Tuning a minibinder against a Rhodobacterales response regulator

The starting design is a 73-residue helical minibinder that sits against one helix and the neighbouring loops of its target, a response regulator from Rhodobacterales. Every structure and outcome here is a computed prediction, plausible but not verified by measurement.

Target sequence: MKRSNTVLIIEEDASIRFMMREIARALDIKVETAGSSGEGLSWLRARPWHFAMLILNLDIRQSGDDDTVERIRDDQQAGVREIPIIGMMEKCQGPDSTAFTQLRVDSCLRKPVTPAELLALTDRYTSPLATSEP

Starting binder: MIEEIVKEIIKESKGSKKSLAEVAIDVLKKYGIKISEEIKEILKKFGAEEVERLLNYFKYFDEELLKKFLKAQ

Structure prediction before any mutation:
């Protein structure tokens, strides 16, 4: 299955969701923003191949029996399990850290995710429409 | 320039009875950036903490992106 170029963002804070959505719009990046892990996971499960990557705020923890990344990686649907996950954290340790490895994410960025970082992520994880230049 | 705008917004807000959002709108206008009415209405619904977070985001913008974000006229 081939993923579309829409980015899914899970962020509890409404002002951060607004900011990221409008930054994406200004950069011509297709995005859908969910206000909770439950909402975002529901969208991902309903359309497993619709999203090119997930940007997830990792500083939000539900009480100790749930982990959104773990639920995604253990999902029965390949489109859910295999989605590229980018974690947002106040203290991002980078890809070689023990915490990064234990989180089972593809990359981690320190908050706030800047416009330049968002563009770099889309270059890495989305397939822009093919344009043949002579 | 954007850092100067953000610093001025913070400075002016300390001496003002206007909300941080209203001060931001006024200072941006002073610098020639006229925020669309749509964005003004959204910003006015935010509290001071949310507006301050937005101002910190602006530090990572160039002027072209800032104008697109604000849907400036």
């Amino acid at each position: 299955m081939k993923r579309s170029n829409t980015v899914l963002i899970i962020e509890e804070d409404a002002s951060i969701r607004f900011m990221m959505r409008e930054i994406a719009r200004a950069l011509d990046i297709k995005v859908e923003t969910a206000g909770s892990s439950g909402e975002g996971l529901s969208w991902l499960r309903a359309r497993p191949w619709h999203f090119a990557m997930l940007i997830l705020n990792l500083d939000i923890r539900q009480s100790g029996d749930d982990d959104t990344v773990e639920r995604i990686r253990d999902d029965q649907q390949a489109g859910v399990r295999e989605i590229p996950i980018i974690g947002m954290m106040e203290k991002c340790q980078g890809p070689d850290s023990t915490a990064f490895t234990q989180l089972r994410v593809d990359s981690c960025l320190r908050k706030p995710v800047t416009p330049a970082e968002l563009l770099a992520l889309t270059d890495r994880y989305t397939s822009p429409l093919a344009t043949s230049e002579p | 320039m954007i850092e100067e705008i953000v610093k001025e917004i913070i400075k002016e807000s300390k001496g003002s009875k206007k909300s941080l959002a209203e001060v931001a709108i006024d200072v941006l206008k002073k610098y020639g950036i006229k925020i669309s009415e749509e964005i003004k209405e959204i910003l006015k619904k935010f509290g001071a903490e949310e507006v301050e977070r937005l101002l910190n985001y602006f530090k990572y913008f160039d002027e072209e992106l800032l104008k697109k974000f604000l849907k400036a006229q």

The binder's third, fourth and fifth helices cover a greasy strip formed by target Phe18, Met19 and Ile23. At one end, binder Arg53 makes a salt bridge with target Asp13, while alongside the strip binder Tyr57 hydrogen-bonds to the backbone of target Val113. Each mutant is built from, and compared with, the best design so far, called the parent sequence. All swaps are in the binder.

1. Are p.Arg53Lys, p.Tyr57His and p.Phe61Met likely to reinforce the interaction? No, they are predicted to undermine it badly. Lys53 keeps the salt bridge but loses target Ser15, Ile16 and Met19. The shorter His57 gives up target Ile23 and the Val113 hydrogen bond, Met61 lets go of target Pro115, and the binder shifts. Keeping the charge pair is apparently not enough.

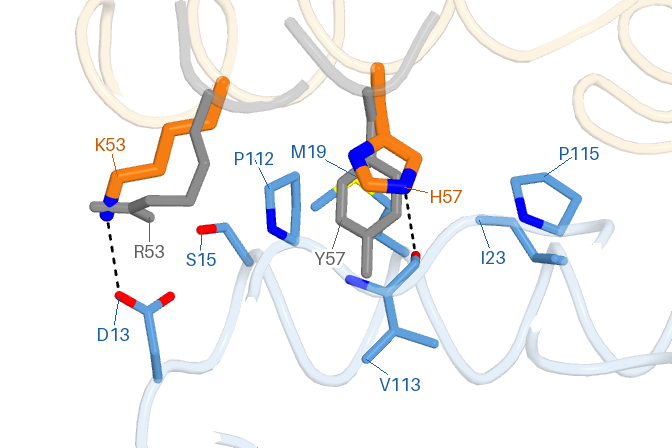
p.Tyr57His and p.Arg53Lys near target Asp13, Met19 and Val113, with old side chains gray, new ones orange and target residues blue. Here and below, any dashes link polar atoms that lie close in one sampled model; the text counts only contacts that most of the models share.

2. Is the mutant with p.Arg53Gly, p.Leu54Phe and p.Phe69His an upgrade for binding? No, it is a large predicted downgrade, with no reliable placement on the target. Glycine cannot form the salt bridge, Phe54 may crowd target Met19, and His69 puts a polar ring where phenylalanine covered the greasy strip. Any of these could be responsible.

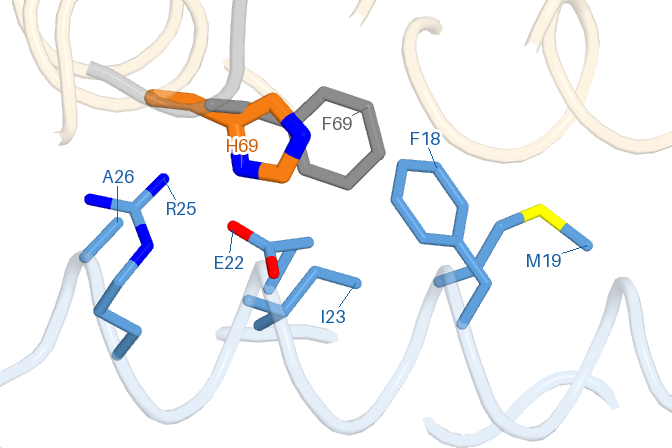
p.Phe69His overlaid on the parent's pose, near target Phe18, Met19, Glu22 and Ile23.

3. How does the mutant with p.Ile42Val, p.Tyr57Ile and p.Phe61Thr compare with the parent sequence? Its predicted affinity falls far short, and its position is uncertain. All three side chains shrink, which probably thins the cover over target Phe18, Ile23 and Pro115. Ile57 also has no hydroxyl to offer the target's backbone.

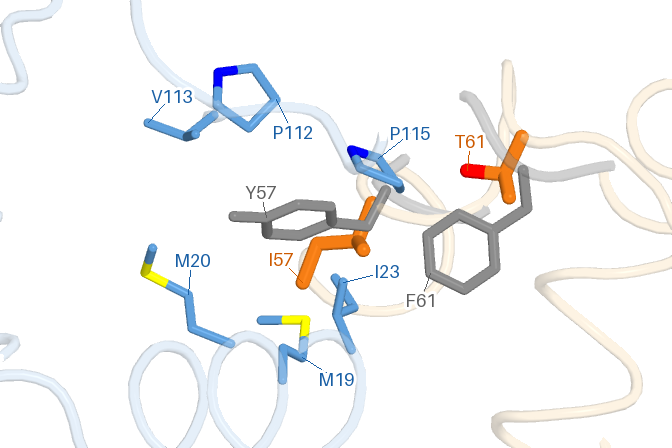
p.Tyr57Ile and p.Phe61Thr overlaid on the parent's pose, near target Ile23, Val113 and Pro115.

4. If we introduce p.Phe46Leu, p.Arg53Glu and p.Tyr57Phe, should the binder improve? No, expect a steep decline. No convincing complex emerges. Glu53 would face target Asp13 with a like charge, Phe57 lacks the hydrogen-bonding hydroxyl, and Leu46 takes an aromatic partner away from target Phe18.

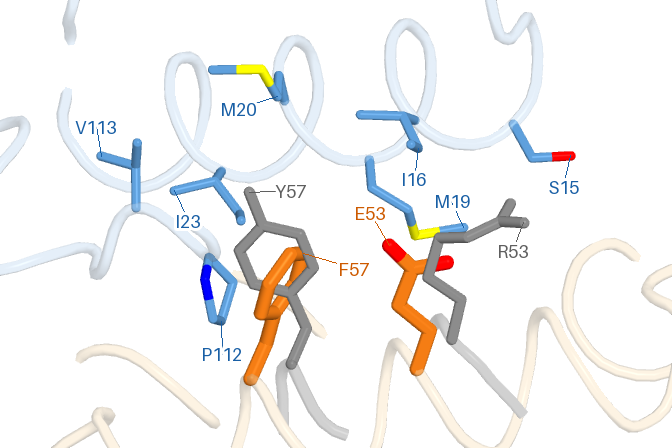
p.Tyr57Phe and p.Arg53Glu with target Ser15, Ile16, Met19 and Val113.

5. Are p.Glu50Met and p.Phe69Tyr likely to strengthen the interaction? No, it is predicted to be much weaker, and the binder finds no clear seat. In the parent, Glu50 rests on target Ser15, and Phe69 lies among target Phe18, Met19, Glu22 and Ile23. An added hydroxyl may be hard to bury there, though losing the glutamate could matter too.

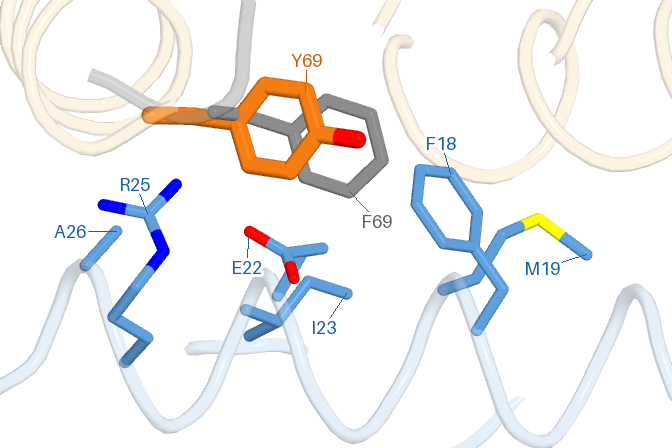
p.Phe69Tyr overlaid on the parent's pose, among target Phe18, Met19, Glu22 and Ile23.

6. Do p.Glu50Arg and p.Tyr57Leu make an upgrade? No, the prediction is a severe downgrade, with no trustworthy pose. Arg50 reverses a charge beside target Ser15. Leu57 remains hydrophobic, but it cannot hydrogen-bond through its side chain and probably lacks tyrosine's reach from target Met19 to Pro112.

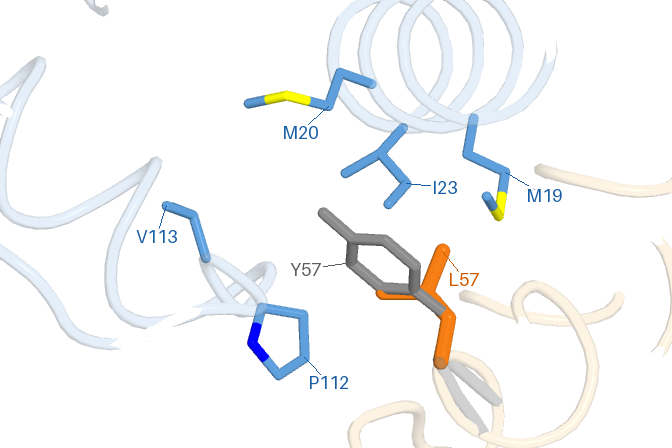
p.Tyr57Leu overlaid on the parent's pose, near target Met19, Pro112 and Val113.

7. How does affinity compare after p.Leu65Lys, p.Lys68Gly and p.Lys71Ala? It is computed to fall far below the parent's, and the docking is unresolved. Ala71 removes a like charge near target Arg25, which sounds helpful. But Lys65 brings a charge to the nonpolar patch of target Ala26, Leu27 and Pro115, and Gly68 may loosen the binder's fifth helix.

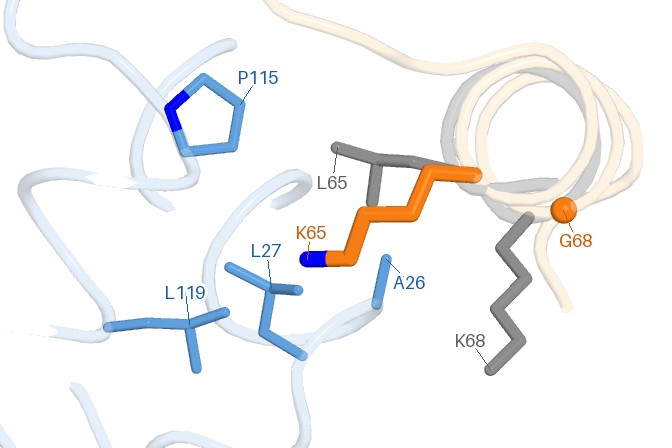
p.Leu65Lys and p.Lys68Gly overlaid on the parent's pose, near target Ala26, Leu27 and Pro115.

8. Should we expect improvement from p.Phe46Val, p.Tyr57Ile and p.Lys71Leu? No, expect a large decline, with no dependable placement. Small branched side chains replace the rings that met target Phe18 and Met19. Any relief from removing the charge beside target Arg25 seems to be outweighed.

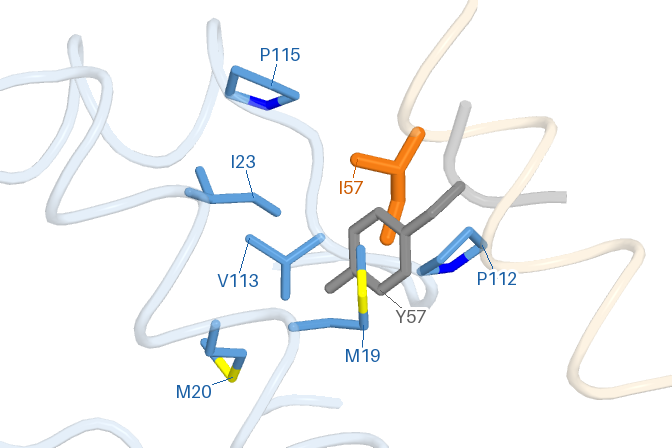
p.Tyr57Ile with target Met19, Ile23, Pro112 and Val113.

9. Is the interaction likely to be reinforced by p.Ile42Ala, p.Leu54Met and p.Gln73Asp? Yes, it is predicted to be, and this mutant becomes the parent sequence. Where Leu54 touched only target Met19, the longer, flexible Met54 also reaches Ser15 and Phe18. Ala42 still meets target Phe18, and position 73 makes no lasting contact either way. Elsewhere, Phe46 gains target Ala14, Phe58 gains target Met19, and the Phe69 backbone hydrogen-bonds to target Arg25, while Arg53 keeps only its salt bridge. Better packing around Met54 is a plausible explanation, though that swap is not tested alone.

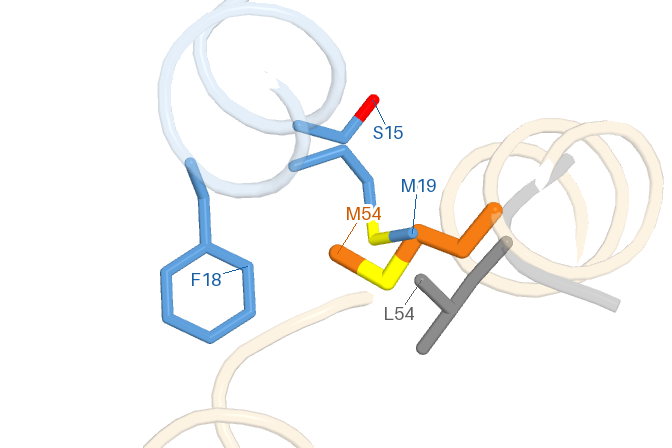
p.Leu54Met with target Ser15, Phe18 and Met19.

10. Are p.Glu50Gln and p.Tyr57Glu an upgrade over the new parent? No, they are a major predicted downgrade, and the binder sits differently. Position 50 moves from target Ser15 to Glu90, Lys111 and Pro112. Position 57 leaves target Met19, Ile23 and Pro112 for Thr114 and the Ala116 backbone. A carboxylate probably suits the greasy strip poorly, and the new hydrogen bonds do not appear to compensate.

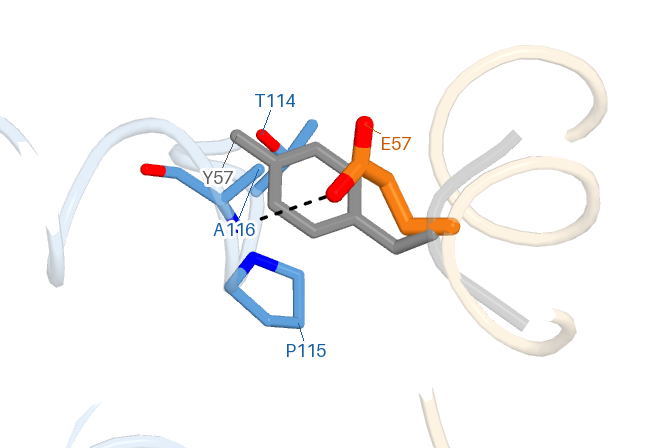
p.Tyr57Glu near target Thr114, Pro115 and Ala116, with the old binder overlaid on the new pose.

11. How does the mutant with p.Ile39Val, p.Glu50Asn and p.Lys68Thr measure up? Its modelled affinity falls far short, with no settled pose. Ile39 only grazed target Phe18 and Glu22, while Glu50 met target Ser15 and Lys68 met target Arg25 and Ala26. These modest contacts hardly explain the drop, but all three replacements are poorer helix formers, which may unsettle the binder.

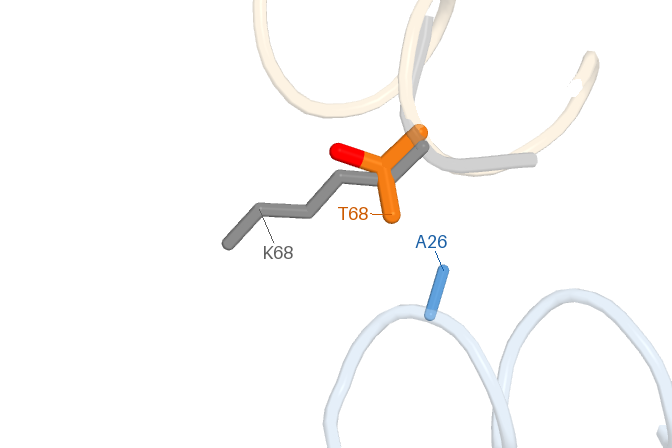
p.Lys68Thr beside target Ala26.

12. If we introduce p.Ala42Leu, p.Tyr60His and p.Leu65Phe, should binding improve? No, expect a decline. Leu42 stays on target Phe18, His60 adds target Pro112 to Thr114, and Phe65 adds target Ile23 and Ala26 to Leu27 and Pro115. Binder Lys68 also gains a hydrogen bond to the target's Ala26 backbone. The contacts do not explain this loss: touching more need not mean fitting better.

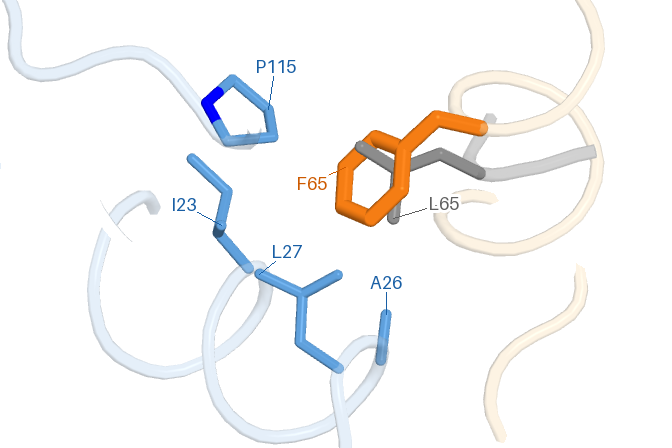
p.Leu65Phe with target Ile23, Ala26, Leu27 and Pro115.

13. Are p.Glu38Tyr and p.Asn56Glu likely to reinforce the interaction? Yes, it is predicted to strengthen, and both swaps are carried forward. Glu38 had no stable contact, whereas Tyr38 lies against target Phe18 and Glu22 and hydrogen-bonds to the latter. Position 56 stays off the interface, and the Phe69 backbone loses its bond to target Arg25. Tyrosine seems well suited to an edge where greasy and acidic surfaces meet, though Glu56 may help indirectly.

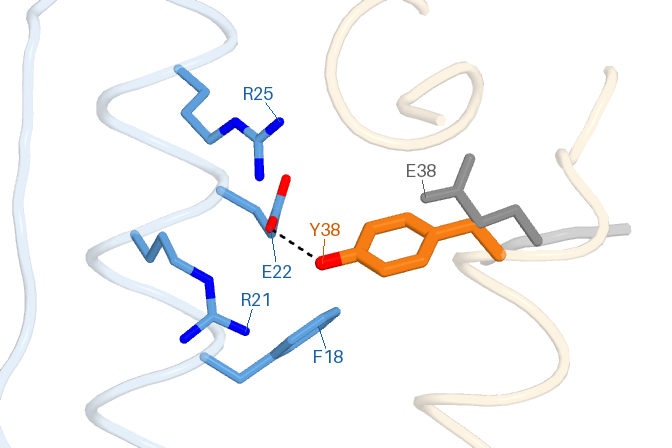
p.Glu38Tyr with target Phe18, Arg21, Glu22 and Arg25.

14. Is the pairing of p.Tyr60Leu and p.Phe61Glu an upgrade? No, it is a steep predicted downgrade that leaves the binder's position in doubt. Tyr60 rested on target Thr114, and Phe61 on target Ile23 and Pro115. Burying glutamate between those last two would probably be costly, and losing the ring at 60 may add to the damage.

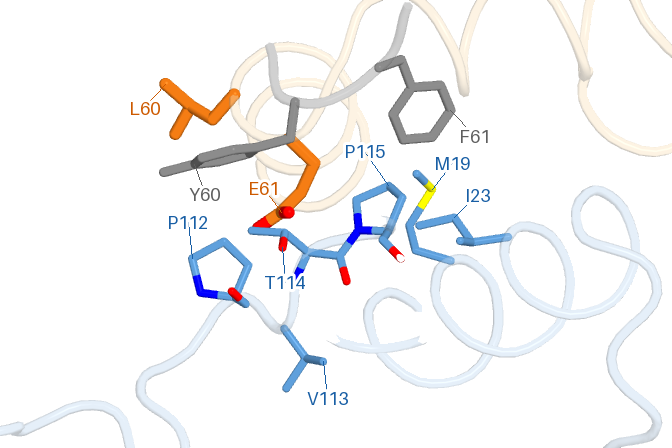
p.Phe61Glu and p.Tyr60Leu overlaid on the parent's pose, near target Ile23, Thr114 and Pro115.

15. How does the mutant with p.Ile35Val, p.Tyr60Asn and p.Leu65Phe compare? It closely matches the parent sequence in predicted affinity and is not kept. Position 35 remains out of regular contact, Asn60 still touches target Thr114, and Phe65 adds target Ile23. The swaps may each be minor, or they may offset one another.

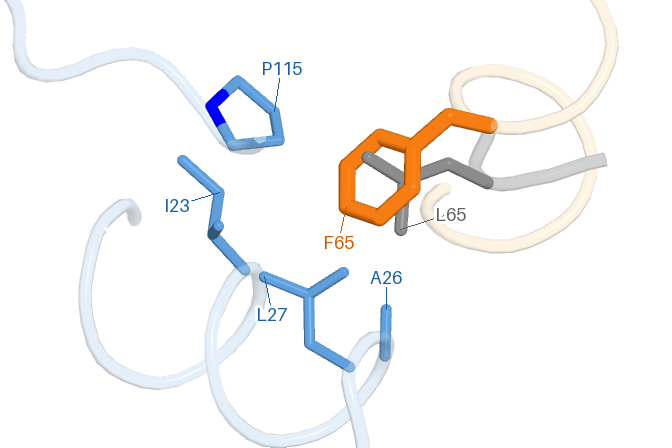
p.Leu65Phe beside target Ile23, Ala26, Leu27 and Pro115.

16. Should p.Ile39Val, p.Phe58Lys and p.Lys68Glu improve the binder? No, expect a sharp decline, with no credible docking. Ile39 only brushed target Phe18, but Phe58 lay against target Met19, where a lysine charge is probably unwelcome. Glu68 also reverses the charge beside target Ala26, not far from the target's acidic Asp28.

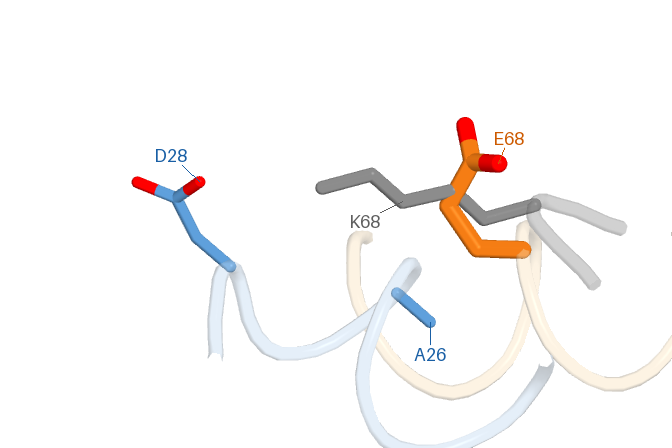
p.Lys68Glu with target Ala26 and Asp28.

17. Are p.Tyr60Asn and p.Leu65Phe, with nothing else changed, likely to reinforce the interaction? No, they are predicted to leave it about as is, so the parent stays. Asn60 again keeps target Thr114, and Phe65 again reaches target Ile23. Set beside mutant 15, this suggests that valine at 35 makes little difference.

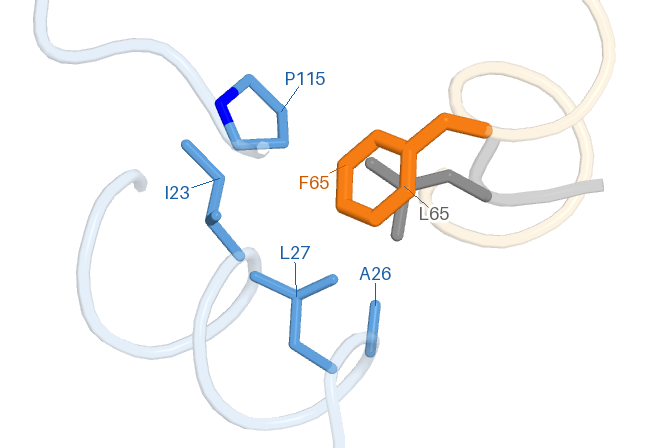
p.Leu65Phe near target Ile23, Ala26, Leu27 and Pro115.

18. Do p.Glu52Lys, p.Phe58Met and p.Leu65Phe amount to an upgrade for binding? Yes, they are a predicted upgrade, and all are kept. Position 52 has no consistent target contact, Met58 holds on to target Met19, and Phe65 adds target Ile23. The unchanged Tyr57 now reaches target Ile16 and Met20 and regains its hydrogen bond to the Val113 backbone. A flexible neighbour at 58 may let it settle more snugly. Phe65 makes the same contacts in mutants that do not improve, so those alone cannot explain the gain.

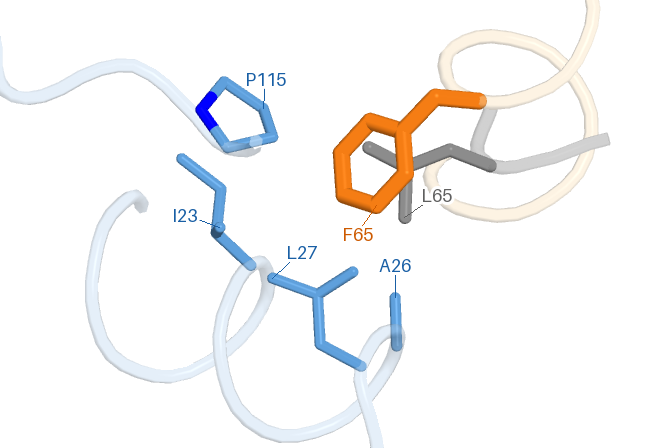
p.Leu65Phe among target Ile23, Ala26, Leu27 and Pro115.

Mutant 18 is the best design overall, and is predicted to bind far better than the start. It carries p.Glu38Tyr, p.Ile42Ala, p.Glu52Lys, p.Leu54Met, p.Asn56Glu, p.Phe58Met, p.Leu65Phe and p.Gln73Asp.

Final binder: MIEEIVKEIIKESKGSKKSLAEVAIDVLKKYGIKISEYIKEALKKFGAEEVKRMLEYMKYFDEEFLKKFLKAD

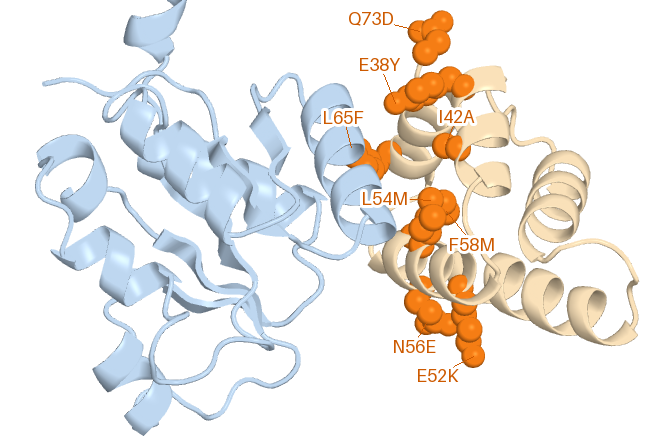
The whole final complex, with the target pale blue, the binder pale orange and side chains that differ from the start as orange spheres.

So what does this target want? The swaps come in groups, so lessons about single positions are inferences. The predictions favor a continuous hydrophobic cover over target Phe18, Met19 and Ile23, built from binder rings at Phe46, Tyr57, Phe61 and Phe69 around flexible methionines at 54 and 58. Tyr57 supplies both packing and a hydrogen bond to the target's backbone, and every mutant that replaces it fares far worse.

Around that core, they favor binder Arg53 opposite target Asp13, Tyr38 beside target Glu22, and leucine or phenylalanine at 65 against target Leu27 and Pro115. Alanine suffices at binder position 42, and position 60 tolerates asparagine, at least alongside Phe65. Binder Glu50 and Lys68 look best left alone. The predictions argue against putting charges at 57, 58, 61 or 65, shrinking the rings at 46, 57 and 61, making Phe69 more polar, or giving up the arginine at 53.